Scientist: The target is an HTH tetR-type domain-containing protein from Nocardiaceae.

Target sequence: MSAAARGESAGNGGREKAGPDPKLTRAAIVDTAIGLADEAGVEALSMRRIADRMGVGAMSLYRHVPNKDALLAEMTDEVARRNPYPVPEPDWTWRDRVRVAADIDWRLYQQHPWVLFTFAVPRYNFGPHSLVCLAWLVEGFAELTDDPREATRMSLAVWSYIAGIALQQVSAAMLAKREGEHEDTSAFDALLEGTPRWPTPAGLAPLAGTGRGDLLDPVQLLRTGLTALCDGFAANR

Starting minibinder: SYLENIIDELLFEVYYLLKDEFDPEEEDEFAVVMDSIMDMIESIEDLEEAIEILKIIVEILKPLAEEKRRSR

Backbone model:
């Protein structure tokens, strides 16, 4: 895909003077930049690399993109556009909405790990499609509160929890990919398996040697924590 | 990389400062000059040297862009 993408960008409207290429568009530039960020992270993203991937001169990118911050913001909102929350079924509760949002966002972070960082930077986040997603959750929380600020806080708390769990798994997977081997055995795993690397604090003594089980499973942590968060929201209505 | 991000930022600045020196009908002339700058920068292997040269170009272009705006 990457080598073929340089000559096959899905463009509209734009014209380019350098070399044979498909029509250059802002959408095609954003799509190519997302692919590069998926491969190597946003830290490795450069206009030169985007131009090389597309088989175009860098000049043509500057015509379509006013600055790199605008590119990052558009990449972030395009990921949101690709992963919309669905039209809710009439019998869905606010809890169903939270569950559905968590499933969609979890997959989004697995596909685009770099978005964990751009959603955290206000100038890159809250484009039109992100705002539609936020409004969707806020509508669900209207079942619990008439205060739109409170419904928004609940929505942001849900997003923050999903992102926090996703960050743990994404970071571990990225390190394993770089090393070519799995480095998931931590000091906490050793404690659970009964071979602690450090003296076990008294509060953790009951866990020593009991096995890992699903205690550190990110999907289980996600479900358990969101359930507790939602139970707290319901109790405070 | 960090240095490549700085080069990207400086090239964006050069692009818009230089564009101000050309009328809309002079797009081809603008493109030739801008392409020459980008080719020169790409030929420089030392990224820190490229950055220093880009900063000099920006410092040359800033007063020219200001003079053109005030001359209208």
């Amino acid at each position: 895909m990457s080598a073929a993408a340089r000559g096959e960008s899905a463009g509209n409207g734009g014209r380019e003077k350098a070399g044979p290429d498909p029509k250059l568009t802002r959408a095609a530039i954003v799509d190519t930049a997302i692919g590069l960020a998926d491969e190597a992270g946003v830290e490795a993203l450069s206009m030169r690399r985007i131009a090389d991937r597309m088989g175009v001169g860098a000049m043509s990118l500057y015509r379509h993109v006013p600055n790199k911050d605008a590119l990052l913001a558009e990449m972030t909102d395009e990921v949101a556009r690709r992963n919309p929350y669905p039209v809710p079924e009439p019998d869905w509760t606010w809890r169903d909405r939270v569950r559905v949002a968590a499933d969609i966002d979890w997959r989004l972070y697995q596909q685009h790990p770099w978005v964990l960082f751009t959603f955290a930077v206000p100038r890159y986040n809250f484009g039109p499609h992100s705002l539609v997603c936020l409004a969707w959750l806020v509508e669900g929380f209207a079942e619990l509160t008439d205060d739109p600020r409170e419904a928004t806080r609940m929505s942001l708390a849900v997003w923050s929890y999903i992102a926090g769990i996703a960050l743990q798994q994404v970071s571990a997977a990225m390190l394993a990919k770089r090393e070519g081997e799995h480095e998931d055995t931590s000091a906490f795993d050793a404690l659970l398996e009964g071979t602690p690397r450090w003296p076990t604090p008294a509060g953790l003594a009951p866990l020593a040697g009991t096995g890992r089980g699903d205690l550190l499973d990110p999907v289980q942590l996600l479900r358990t924590g969101l359930t507790a968060l939602c139970d707290g929201f319901a109790a405070n209505r | 990389s960090y240095l490549e991000n700085i080069i990207d930022e400086l090239l964006f600045e050069v692009y818009y400062l230089l564009k101000d020196e050309f009328d809309p009908e002079e797009e081809d002339e603008f493109a030739v000059v801008m392409d020459s700058i980008m080719d020169m920068i790409e030929s420089i292997e030392d990224l820190e040297e490229a950055i220093e040269i880009l900063k000099i170009i920006v410092e040359i272009l800033k007063p020219l862009a200001e003079e053109k705006r005030r001359s209208r």

Every structure and outcome here is a computed prediction, and none rests on measurement.

The first trial is F30Y, in the binder's second helix. What does Phe30 touch, and does an added hydroxyl matter?

Colleague: The starting design has no reliable placement on the target, so its contacts are unknown. The variant scores about the same and is just as hard to place. The start remains the current lead.

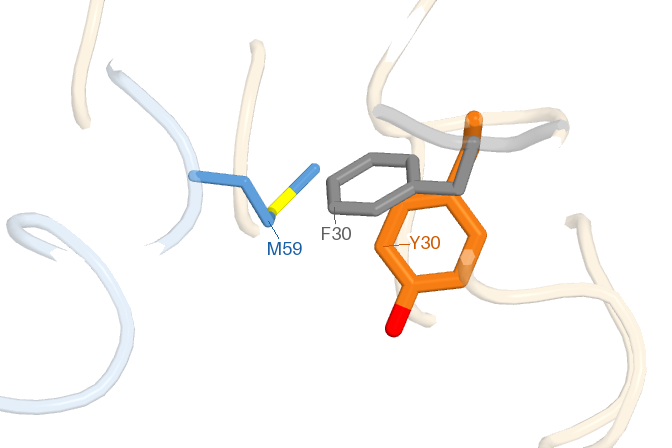
F30Y near target Met59, with the old binder laid onto the new pose, the old side chain gray, the new one orange and target residues blue. The close-ups each come from a single predicted structure, whose polar contacts are dashed; the text follows the consensus of the predictions, so the two can differ.

Scientist: What about S1N, in the loop that begins the binder?

Colleague: Ser1 has no known partner, and the substitution leaves predicted binding essentially unchanged. The pose stays uncertain, and serine is kept.

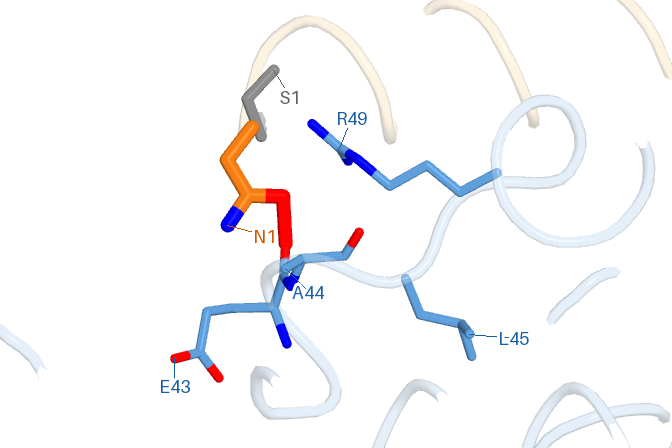
S1N with target Glu43, Ala44, Leu45 and Arg49.

Scientist: F12E replaces a ring in the binder's first helix with an acid. How does it fare?

Colleague: Phe12's contacts can't be assigned in this design. The substitution is predicted to weaken binding. Losing a hydrophobic surface or adding a charge could be responsible, but there is no dependable pose to tell us which.

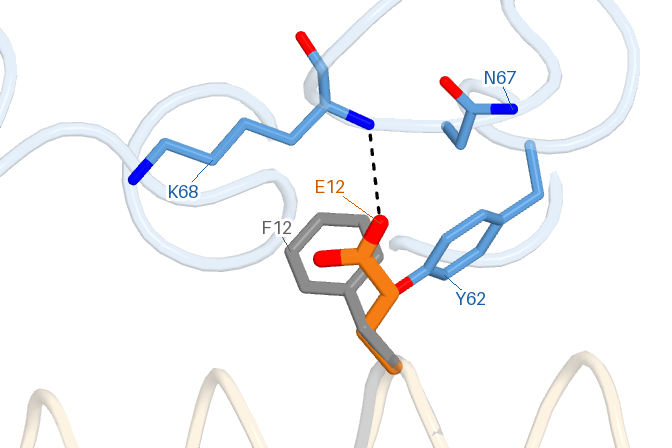
F12E with target Tyr62, Asn67 and Lys68, the old binder laid onto the new pose.

Scientist: And A31I, which puts a larger, branched side chain on the second helix?

Colleague: What binder Ala31 touches is unclear. Isoleucine scores level with it, and the extra bulk doesn't settle the pose, so alanine stays.

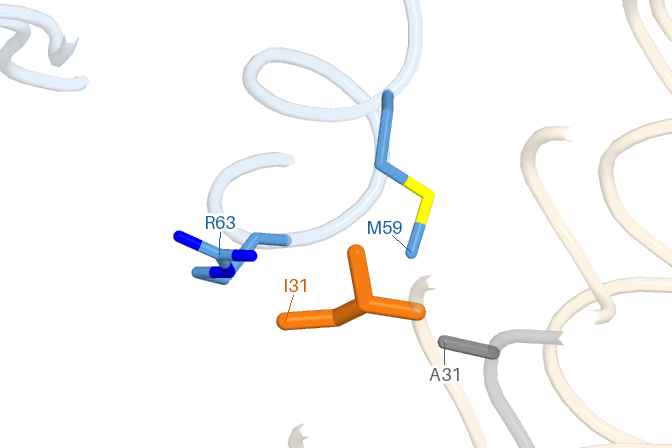
A31I with target Met59 and Arg63.

Scientist: What does K68R do in the binder's third helix?

Colleague: That lysine has no identifiable partner, and expected affinity hardly moves. The placement remains unresolved. Keeping a long, positive side chain may simply change little, and the substitution isn't carried forward.

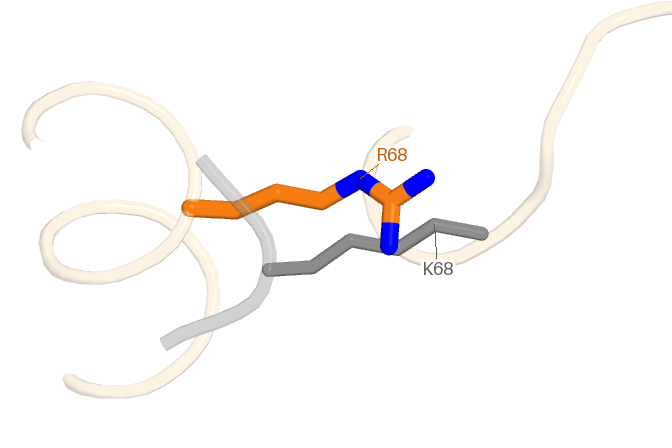
K68R, with no target residue close enough to be drawn.

Scientist: Back on the first helix, how does Y15L compare?

Colleague: Binder Tyr15's contacts are undetermined, but the variant scores below the current lead. Leucine lacks both the ring and the hydroxyl, and without a trustworthy pose either loss could be the cause.

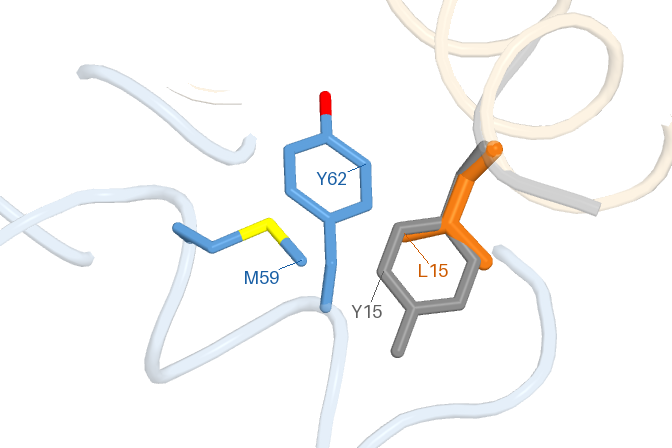
Y15L with target Met59 and Tyr62, the old binder overlaid on the new pose.

Scientist: F12I changes binder Phe12 while keeping the position hydrophobic. What happens?

Colleague: Phe12's partners are still unknown, and the predicted effect is negative. The variant can't be placed reliably either. Since isoleucine and glutamate both fall short, I infer that the ring's size or flat shape matters beyond hydrophobicity.

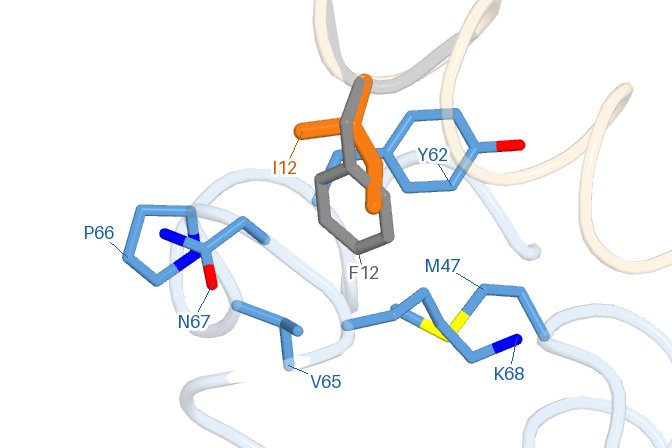
F12I among target Met47, Tyr62 and Val65 through Lys68, the old binder laid onto the new pose.

Scientist: What about M38R, bringing a positive charge to the second helix?

Colleague: No contacts can be read for binder Met38. Arginine is expected to reduce affinity, and the pose remains doubtful. The position may prefer a nonpolar side chain.

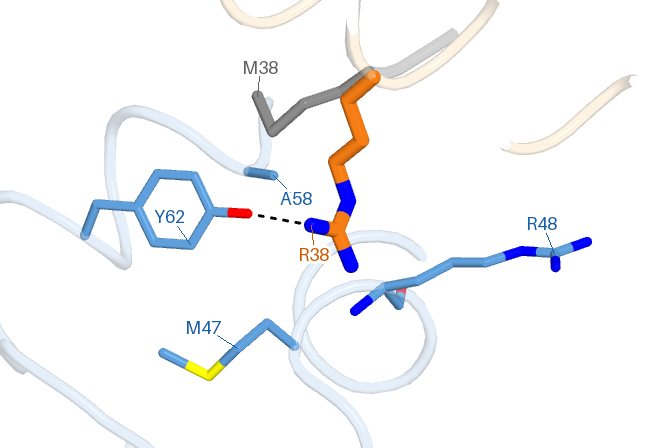
M38R with target Met47, Arg48, Ala58 and Tyr62, the old binder overlaid on the new pose.

Scientist: And the opposite charge in place of that methionine, M38E?

Colleague: That is also expected to hurt, again with no clear contacts before or after. A penalty for either charge suggests that the position needs to pack away from water. The start is still the current lead.

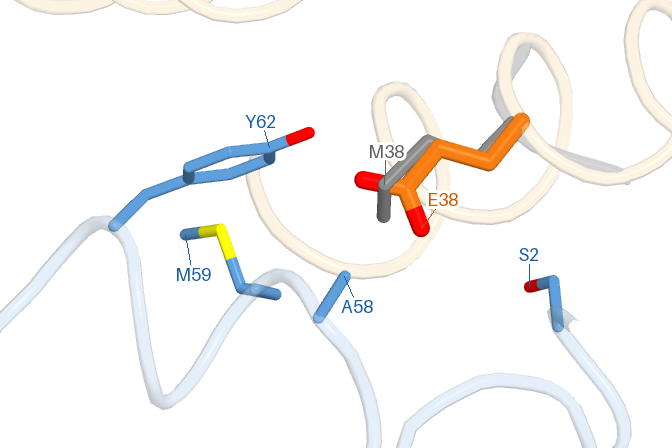
M38E with target Ser2, Ala58, Met59 and Tyr62, the old binder laid onto the new pose.

Scientist: M34F sits one turn earlier on the same helix. How does it do?

Colleague: Binder Met34 has no assignable contacts. The substitution is predicted to strengthen binding, and this variant becomes the current lead. The binder now takes a well-defined position, with Phe34 against target Met59 and Tyr62. A rigid ring probably offers those side chains a broader packing surface than flexible methionine does.

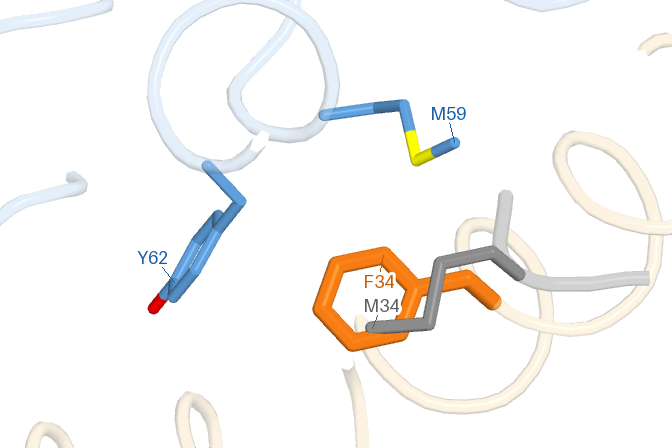
M34F with target Met59 and Tyr62.

Scientist: With Phe34 in place, what does F12L do in the first helix?

Colleague: In the current lead, binder Phe12 nestles among target Met47, Tyr62, Val65, Pro66, Asn67 and Lys68. Leucine scores far below it, and the binder can no longer be placed with confidence. The smaller, nonaromatic side chain probably can't fill the same space, which fits the glutamate and isoleucine results. Phe12 stays.

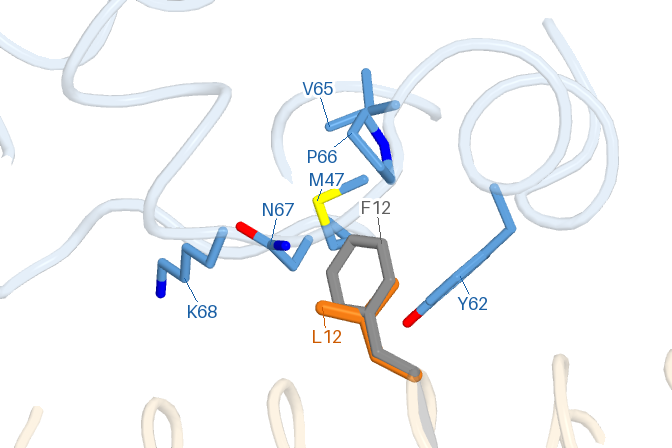
F12L among target Met47, Tyr62 and Val65 through Lys68, the variant laid onto the earlier design's pose.

Scientist: How about M38F, on the second helix?

Colleague: Binder Met38 rests against target Tyr62. Phenylalanine is expected to enhance affinity greatly, so it joins Phe34 in the current lead. Phe38 keeps the Tyr62 contact and also reaches target Arg48 and Ala58.

Elsewhere, binder Asp8 gains a hydrogen bond to the backbone of target Met47, binder Tyr16 gains one to the backbone of target Pro66, and Phe34 now also meets target Ala58. The ring seems to seat both helices better. A largely nonpolar contact, perhaps including the hydrocarbon stem of Arg48, would also fit the poor showing of both charged variants.

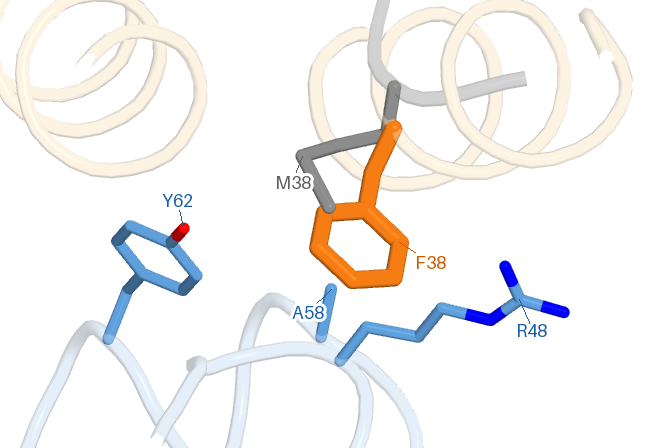
M38F with target Arg48, Ala58 and Tyr62.

Scientist: D35A lies between those two phenylalanines. What does the aspartate do, and how does alanine compare?

Colleague: Binder Asp35 hydrogen-bonds to the backbone of target Ala58 and Met59. The substitution is predicted to weaken binding and is dropped. Ala35 makes no lasting contact with the target. Its methyl group can't form hydrogen bonds, so their loss is the likely cost.

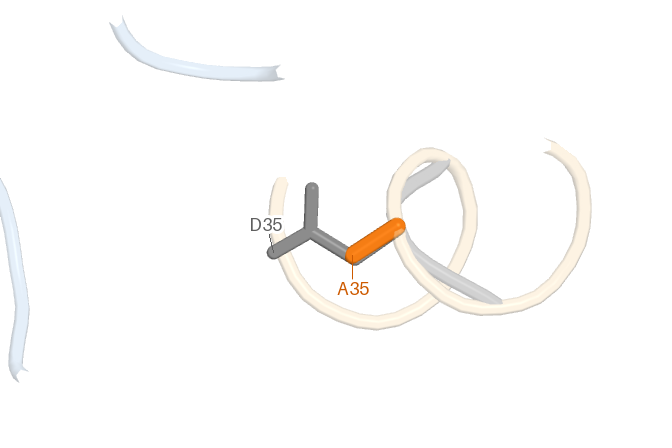
D35A, the old binder laid onto the new pose, with no target residue near enough to be drawn.

Scientist: Does D35N, swapping that hydrogen-bonding acid for an amide, change anything?

Colleague: It scores about even with the current lead. Asn35 bonds to the backbone of the same target residues, Ala58 and Met59. Taken with alanine, this suggests that hydrogen bonding matters more here than negative charge. Asp35 is retained.

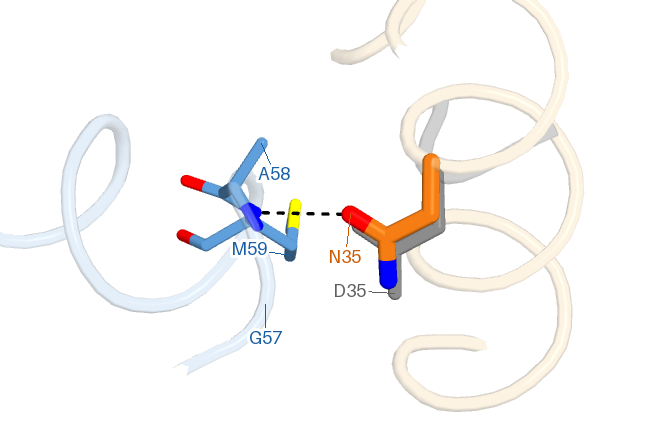
D35N with target Gly57, Ala58 and Met59.

Scientist: Farther along the second helix, what comes of E42Y?

Colleague: Binder Glu42 lies against target Arg48. The predicted effect is neutral, leaving the current lead as it is. Tyr42 also leans on Arg48, and binder Phe38 picks up target Met47, but that extra contact brings no evident net benefit.

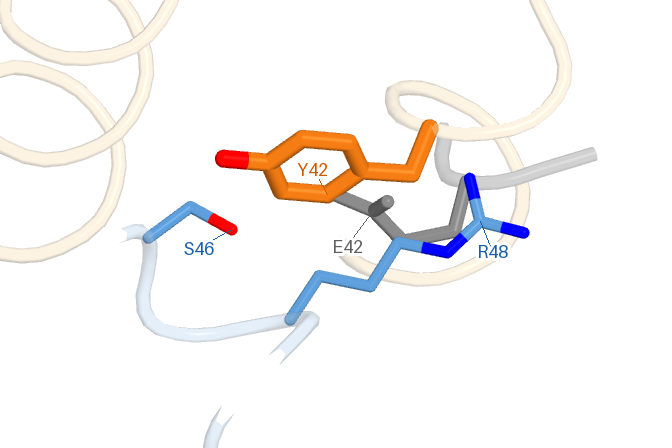
E42Y with target Ser46 and Arg48.

Scientist: And E42S, putting a short polar side chain where the glutamate meets target Arg48?

Colleague: This one is expected to help, and it becomes the current lead. Ser42 still touches Arg48, and binder Phe38 again reaches target Met47. Tyrosine brings that same contact and also removes the charge, so neither change alone explains the gain. A small side chain may leave Arg48 more room, though that is only an inference.

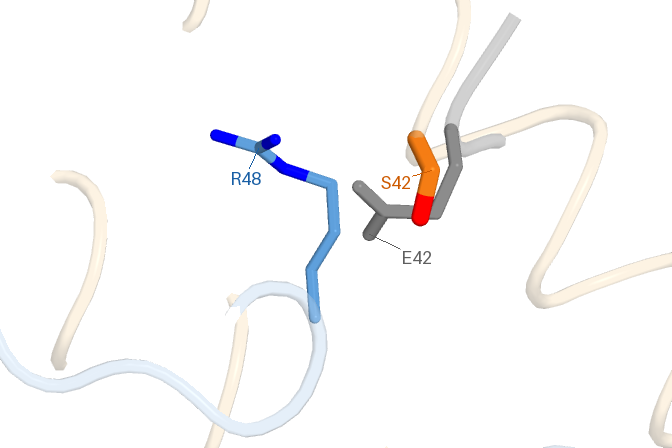
E42S with target Arg48.

Scientist: Which design is best overall?

Colleague: The one carrying M34F/M38F/E42S. It scores far above the start, and its interface is predicted with confidence.

Final sequence: SYLENIIDELLFEVYYLLKDEFDPEEEDEFAVVFDSIFDMISSIEDLEEAIEILKIIVEILKPLAEEKRRSR

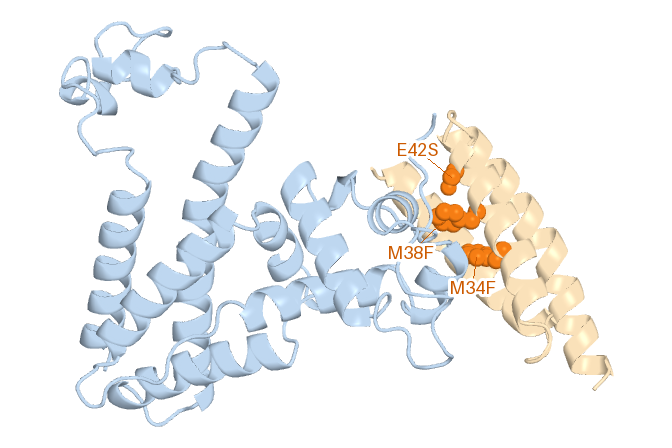
The whole final complex, with the target pale blue, the binder pale orange and the M34F/M38F/E42S side chains as orange spheres.

Scientist: So what does this target want from a binder?

Colleague: The predictions favor an aromatic face, spread over the binder's first two helices, that gathers around target Tyr62 and covers Met47, Ala58 and Met59. Phenylalanine is the best residue tried at binder positions 12, 34 and 38. Binder Tyr15, which lies against target Met59 and Tyr62 in the final model, is preferred to leucine.

Beside that face, they favor a side chain at binder position 35 that can hydrogen-bond to the target backbone, either aspartate or asparagine. At position 42, the small serine is preferred to glutamate or tyrosine.

The final model also has salt bridges from binder Glu4 to target Arg48 and Arg49, from binder Asp8 to target Lys68, and from binder Glu27 to target Arg63. Acids appear to suit this positively charged border, but no trial tests those positions, or the hydrogen bonds of binder Asn5 and Tyr16.

Little is predicted to come from enlarging binder Phe30 or Ala31, both of which end up against target Met59, although those comparisons come from designs with an uncertain pose. The predictions argue against giving up the rings at binder positions 12 and 15, even for an aliphatic hydrophobic side chain, against either charge at 38, and against removing the hydrogen-bonding group at 35.